Scientist: The target is a NIPSNAP domain-containing protein from Actinomycetes: MSYRHQILRNLKFGTLADFVGAEKEKNALRIQAGLTPYAIWSPAFGGLHHLVLEAEFESMAAFEAEHLAAKAIDGIAALNARQLECVIEGTAQDRMQRLSLEAGQA

The starting antibody Fv, numbered sequentially along its heavy (HC) and light (LC) chains, is: VH: EVQLVESGGGLVQPGGSLRLSCAASGFTFSDEYMNWVRQAPGKGLEWVGQIGNKADGSTTHYAESVKGRFTISRDDSKNSLYLQMNSLKTEDTAVYYCARNAEMSFEGFDYWGQGTTVTVSS VL: DIVMTQTPLSLSVTPGQPASISCKSSQSLNILVDRNLLNWVLQKPGQSPQRLIYEATNRDSGVPDRFSGSGSGTDFTLKISRVEAEDVGVYYCMQYLDQITFGQGTKLEIK

Co-folded model of the target and the binder:
């Protein structure tokens, strides 16, 4: 795994359950289609409404192929729309990072 | 040391207005979610509302029992939390606490003030 | 609103004996892996409330190990293994999944 996609979302008050529920449904659809599911990272302390979704990919091409395949899954657009309603406007961020040094490498 | 000190309580007639303040010290106030919680005489705790931190746009949320009548605000330059209470009713009689829901702490109220008493009576 | 129901509402305990307080939510508080969005709060006589247990089972800093929280989903329990005089007060469960709501409180007294 050499590329990491992080999806940073700040959620509106009271929408945590809706957002997480929708992401769990999306992951079920991804797994069924043979695609990479996303992990949800929540703060160990502080505001639980600050989530990071994360998945790793072998290449940018692999990420792009999976992104297109996921968008074509029946029901994904509705789940994405449901999640969009949960997000505080102007706070959404995505990051794509490449592994540059493995843990334990000198 | 973290301190939260409420003020502005007093006696007011039904239909009146009152503004409570909470002075905060010992932490970075603008980083923290802040709450008002009240306790009627001889009764349990009731959440009144919340205001988010600066980074999350200081958005406000209210319990249904006070929505439309109460307004929470903050002044991060003065380390102060406010509760504007309008159209007061006798059932608003309570001790009012400000409480911190620290961004760098576990969820829930890790510090509470000593409270200020509001009495709504004819 | 998520309704929190505590039982009993009053509890009288001989010093050194155990105590148990139940809290039931109208909806599951467990939407993340092994995280139950429920706290236990104690209000000692004449004092402001204080957090005892966070996320159903974790003792807050400085809370004696005779206090333990358990449960998941909709059913939660606070236990005190050996009640001491300083444990008197009113205990509340509190959910923070959707807004914030408290149980009615359980008054603990020493007999």
């Amino acid at each position: 795994m050499s590329y990491r996609h992080q999806i940073l979302r700040n959620l509106k008050f009271g929408t945590l359950a809706d957002f997480v529920g929708a992401e769990k449904e999306k992951n079920a659809l991804r797994i069924q289609a043979g695609l990479t599911p996303y992990a949800i990272w929540s703060p160990a302390f502080g505001g639980l409404h600050h989530l990071v979704l994360e998945a790793e990919f072998e290449s940018m091409a692999a990420f792009e192929a999976e992104h297109l395949a996921a968008k074509a899954i029946d029901g994904i657009a509705a789940l994405n729309a449901r999640q969009l309603e949960c997000v505080i406007e102007g706070t959404a961020q995505d990051r794509m990072q490449r592994l540059s040094l493995e843990a334990g490498q000198a | 040391e973290v301190q939260l000190v409420e003020s502005g309580g007093g006696l007011v007639q039904p239909g009146g207005s009152l503004r409570l303040s909470c002075a905060a010290s010992g932490f970075t106030f603008s980083d923290e979610y802040m709450n008002w919680v009240r306790q009627a005489p001889g009764k349990g705790l009731e959440w009144v509302g919340q205001i988010g931190n600066k980074a999350d746009g200081s958005t406000t949320h209210y319990a249904e029992s006070v929505k439309g009548r109460f307004t929470i605000s903050r002044d991060d330059s003065k380390n102060s939390l406010y509760l504007q209470m309008n159209s007061l009713k006798t059932e608003d009689t309570a001790v009012y606490y400000c409480a911190r829901n620290a961004e760098m702490s576990f969820e829930g109220f890790d510090y509470w003030g000593q409270g200020t008493t509001v009495t709504v009576s004819s | 609103d998520i309704v929190m129901t505590q039982t009993p509402l009053s509890l009288s305990v001989t010093p050194g004996q155990p105590a148990s307080i139940s809290c039931k939510s109208s909806q599951s508080l467990n939407i993340l892996v092994d995280r139950n969005l429920l706290n236990w709060v104690l209000q000692k006589p004449g004092q402001s409330p204080q957090r005892l247990i966070y996320e159903a089972t974790n003792r807050d800093s400085g809370v004696p190990d005779r206090f333990s929280g358990s449960g998941s989903g909709t059913d939660f329990t606070l236990k005190i293994s050996r009640v001491e005089a300083e444990d008197v007060g009113v205990y509340y469960c509190m959910q923070y999944l959707d807004q914030i709501t408290f149980g009615q409180g359980t008054k603990l007294e020493i007999k």

Colleague: All structures and outcomes here are model predictions, so experiments might show something different.

Scientist: What happens with HC E107T/LC Y96F?

Colleague: Both original residues rest against target L48, and HC E107 hydrogen-bonds to its backbone. Predicted binding is about the same, so the start remains the baseline. Neither replacement keeps a steady contact, which suggests those interactions contribute little here.

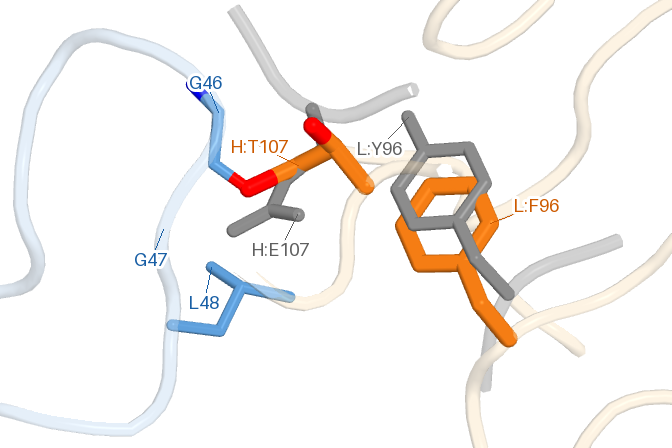
HC E107T/LC Y96F beside target G46, G47 and L48, with old side chains gray, new ones orange and target residues blue. The close-ups each come from a single predicted structure, whose polar contacts are dashed; the text goes by what most predictions agree on, which may be fewer bonds.

Scientist: And HC G52E/LC Q99S?

Colleague: HC G52 has no steady partner, while LC Q99 lies against target F13. This design is far superior by the score and becomes the baseline. The glutamate hydrogen-bonds to target H50, and the serine stays against target F13. The antibody also shifts, bringing HC Y33 onto target G47 and LC L32 onto target L16. Both the new bond and the altered fit may contribute.

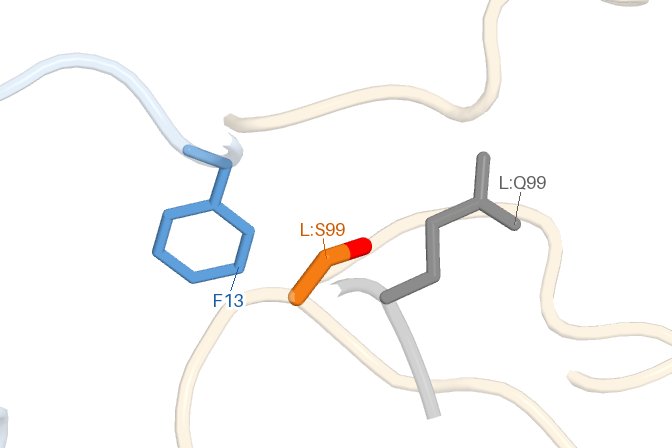
LC Q99S beside target F13.

Scientist: What about HC F106I/LC D98I?

Colleague: HC F106 contacts target A44, F45 and L48. LC D98 hydrogen-bonds to target H49 and the backbone of target G14, T15 and L16. The pair is predicted to diminish binding sharply and is dropped. No reliable placement emerges, but isoleucine's side chain cannot form the aspartate's bonds, a plausible cause alongside the lost aromatic ring.

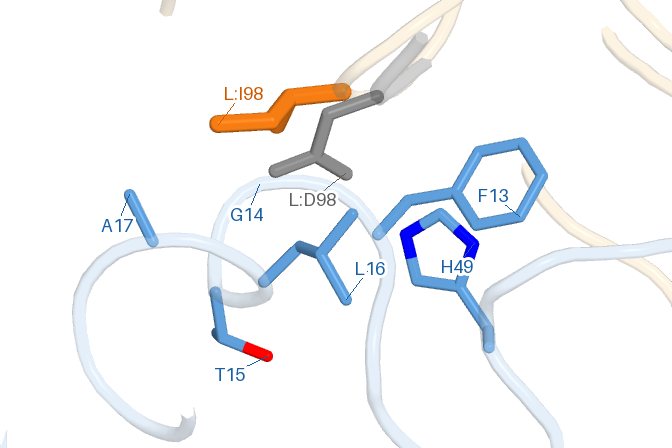
LC D98I laid onto the baseline pose, near target F13 through A17 and H49.

Scientist: How does LC L37I/D98E fare?

Colleague: LC L37 only grazes target L48, while LC D98 holds that backbone stretch. The result is far inferior by the score, so the baseline stands. The isoleucine meets target L48, and the glutamate keeps the backbone bonds but loses target H49. The site may need aspartate's shorter reach, although the isoleucine could share the blame.

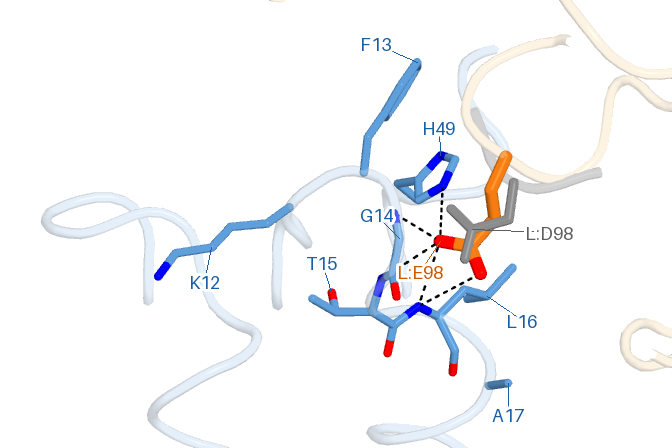
LC D98E beside target K12 through A17 and H49.

Scientist: What does HC Y33H/LC S99D do?

Colleague: HC Y33 sits against target G47, and LC S99 against target F13. Predicted binding diminishes greatly, and neither change is kept. The modelled placement is too uncertain for contacts to explain why.

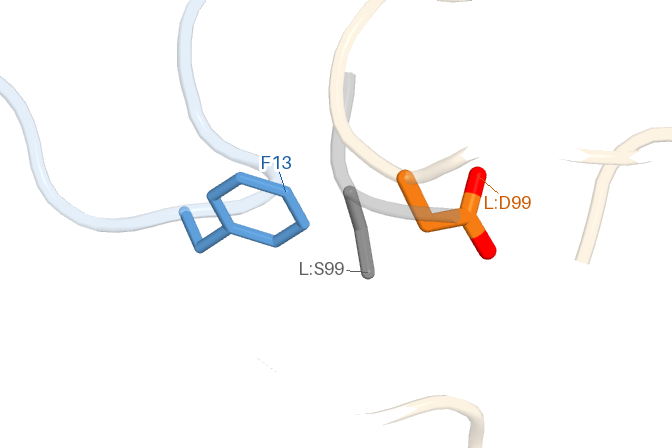
LC S99D beside target F13.

Scientist: And HC S105N/LC V33N?

Colleague: HC S105 brushes target G46, and LC V33 brushes target S42 and L48. The pair is predicted to boost binding, and both changes enter the baseline. HC N105 lies along target A44 through L48, hydrogen-bonding to the backbone of target P43, A44 and G46, while HC Y33 gains a bond to target H50. LC N33 has no steady contact, so the likelier explanation is that the HC amide suits this loop's exposed backbone.

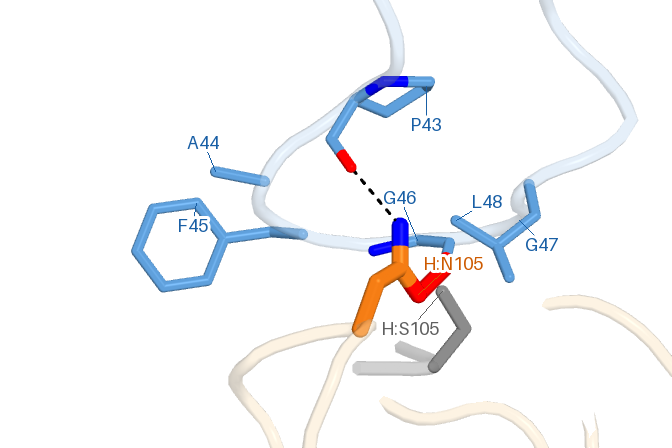
HC S105N near target P43 through L48, with the old binder laid onto the new pose.

Scientist: What follows from LC Q27P/L97H?

Colleague: LC Q27 skims target A17, and LC L97 nestles against target L16. This design is inferior by the score and is set aside. The proline has no steady contact, the histidine touches only lightly, and HC N105 loses some backbone bonds. A more polar ring is probably a poorer partner for the target's leucine.

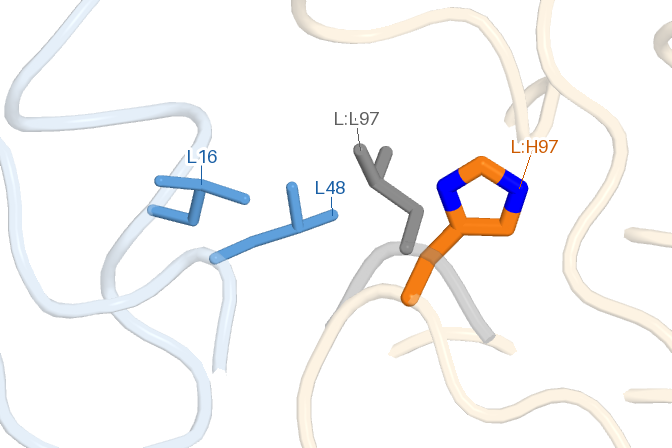
LC L97H beside target L16 and L48.

Scientist: How about HC M104S/LC L32F?

Colleague: HC M104 leans on target F45, and LC L32 on target L48. These changes are predicted to diminish binding, so both originals stay. The serine hardly reaches target F45, the phenylalanine meets target V20 instead, and LC L97 leaves target L16. Disrupted hydrophobic packing is the likely cost.

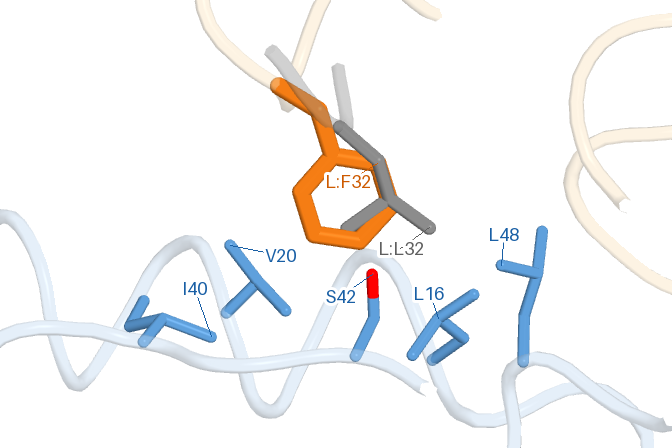
LC L32F among target L16, V20, I40, S42 and L48.

Scientist: And HC Q50Y/D56S?

Colleague: HC Q50 lightly touches target F13, as HC D56 does target G47 and H50. By the score, the design is far inferior, leaving the baseline unchanged. Tyrosine might crowd target F13, but without a dependable modelled complex that is speculation.

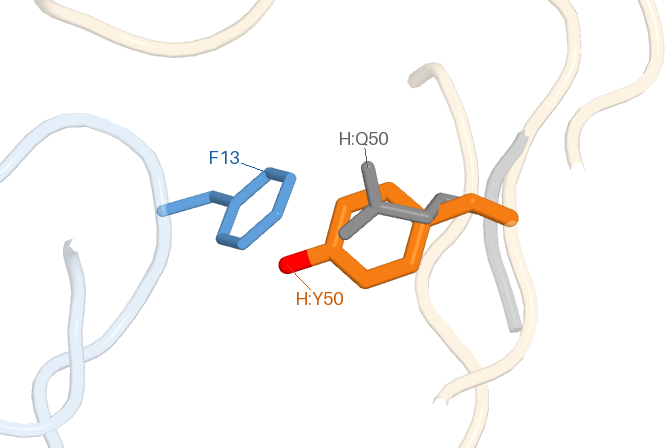
HC Q50Y laid onto the baseline pose, beside target F13.

Scientist: What comes of HC E32Y/LC L37F?

Colleague: HC E32 has no steady partner, and LC L37 just reaches target L48. The design is superior by the score, and both changes carry forward. LC F37 settles against target L48, and HC E103 and N105 gain bonds to that loop's backbone. The larger ring plausibly fills a gap. HC Y32 makes no steady contact, though it could help indirectly.

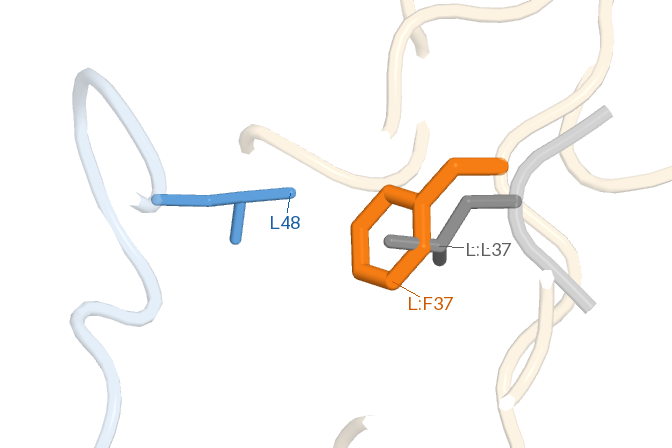
LC L37F beside target L48.

Scientist: What about LC Q27M/S99R?

Colleague: LC Q27 grazes target A17, and LC S99 contacts target F13. Binding is predicted to diminish, so the baseline holds. The methionine now rests on target A17 and the arginine bonds to target F13's backbone, but LC D98 loses its packing against target L16 and H49. A bulky neighbor may unsettle that aspartate, outweighing the added contacts.

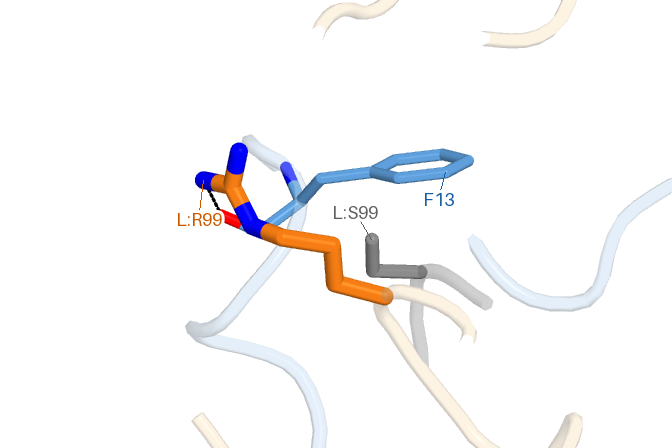
LC S99R beside target F13.

Scientist: And HC N105D/LC F37Y?

Colleague: HC N105 bonds to the backbone of target P43, A44 and G46, while LC F37 presses on target L48. The pair is inferior by the score and is not kept. Tyrosine preserves the packing, but the aspartate's only remaining hydrogen bond is backbone to backbone with target A44. Unlike an amide, a carboxylate cannot donate to backbone carbonyls, which probably matters here.

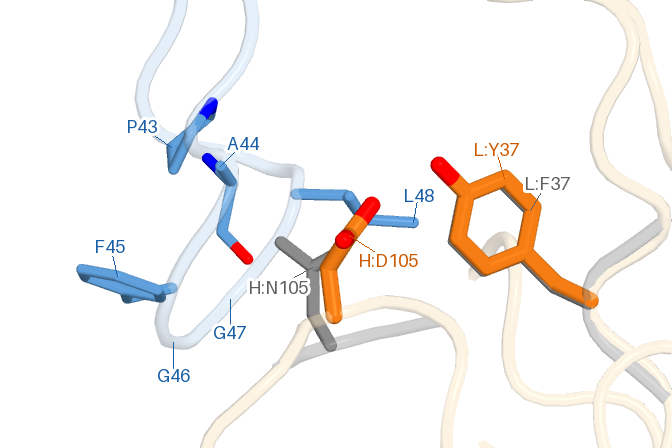
HC N105D/LC F37Y beside target P43 through L48.

Scientist: How does LC N33G/S99N compare?

Colleague: LC N33 skims target S42, and LC S99 lies against target F13. The changes are predicted to diminish binding and are discarded. The glycine has no steady contact, and the new asparagine keeps target F13. However, LC D98 loses packing with target L16, and HC E103 its bond to target G46. Extra bulk or a looser loop could be responsible.

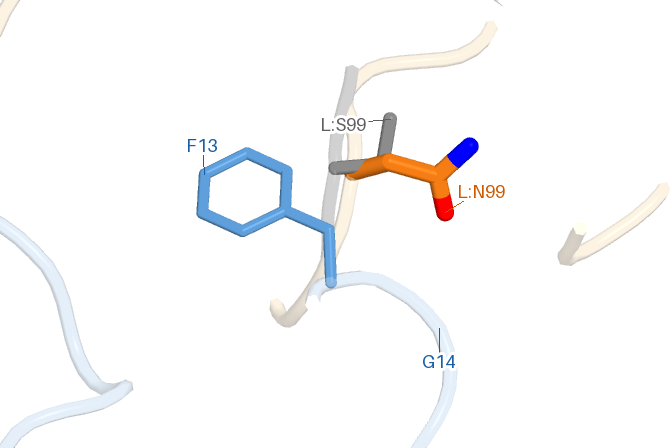
LC S99N beside target F13 and G14.

Scientist: What happens with HC Y33L/LC Q27M?

Colleague: HC Y33 covers target G46 and G47, bonding to the latter's backbone and to target H50. LC Q27 brushes target A17. The design is roughly level by the score, so the baseline stays. The leucine retains only target G46, while the methionine rests on target A17. Either the tyrosine's bonds are dispensable or the methionine compensates.

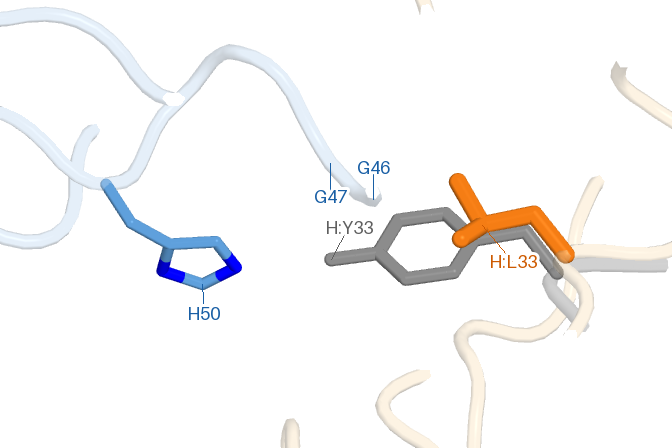
HC Y33L beside target G46, G47 and H50.

Scientist: And HC E52P/LC L97Y?

Colleague: HC E52 hydrogen-bonds to target H50, and LC L97 sits against target L16. Predicted binding diminishes steeply, and neither change is retained. Proline loses the bond, tyrosine makes only glancing contacts, and LC L32 leaves target L48. Both the missing bond and poorer packing may contribute.

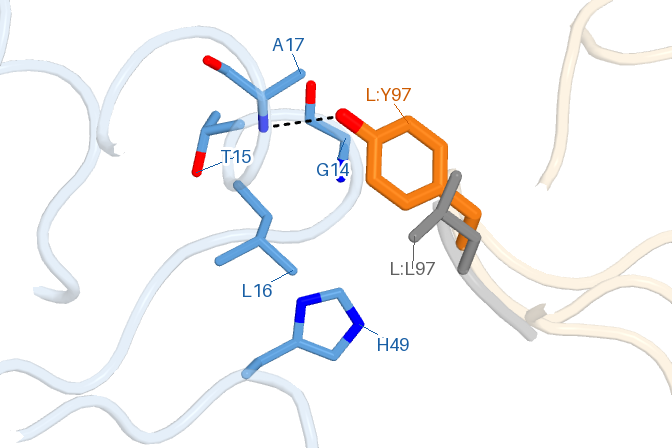
LC L97Y near target G14 through A17 and H49, with the old binder laid onto the new pose.

Scientist: Which design is best overall?

Colleague: The one carrying HC E32Y/G52E/S105N and LC V33N/L37F/Q99S. It is far superior to the start by the score, and its interface is confidently predicted: VH: EVQLVESGGGLVQPGGSLRLSCAASGFTFSDYYMNWVRQAPGKGLEWVGQIENKADGSTTHYAESVKGRFTISRDDSKNSLYLQMNSLKTEDTAVYYCARNAEMNFEGFDYWGQGTTVTVSS VL: DIVMTQTPLSLSVTPGQPASISCKSSQSLNILNDRNFLNWVLQKPGQSPQRLIYEATNRDSGVPDRFSGSGSGTDFTLKISRVEAEDVGVYYCMQYLDSITFGQGTKLEIK

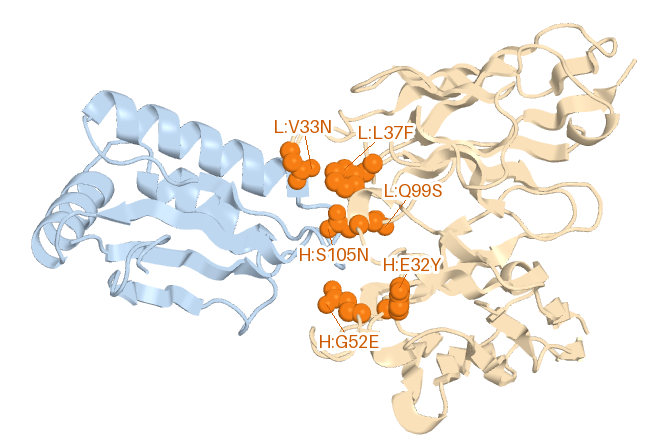
The whole final complex, with the target pale blue, the binder pale orange and side chains that differ from the start as orange spheres.

Scientist: So what does this target want from a binder?

Colleague: The predictions favor polar side chains matched to its loop backbones and histidines: aspartate at LC 98 for target G14 through L16 and H49, asparagine at HC 105 for target P43 through G46, and glutamate at HC 52 for target H50.

Around these, they favor hydrophobic packing: LC F37 and L32 on target L48, LC L97 on target L16, HC M104 on target F45, and HC W47 and H61 on target F13, alongside a small serine at LC 99.

Because the changes come in pairs, individual preferences are inferences. Still, the predictions argue against lengthening or removing the acid at LC 98, putting an acid at HC 105, enlarging LC 99, or placing rings at LC 32, LC 97 or HC 50.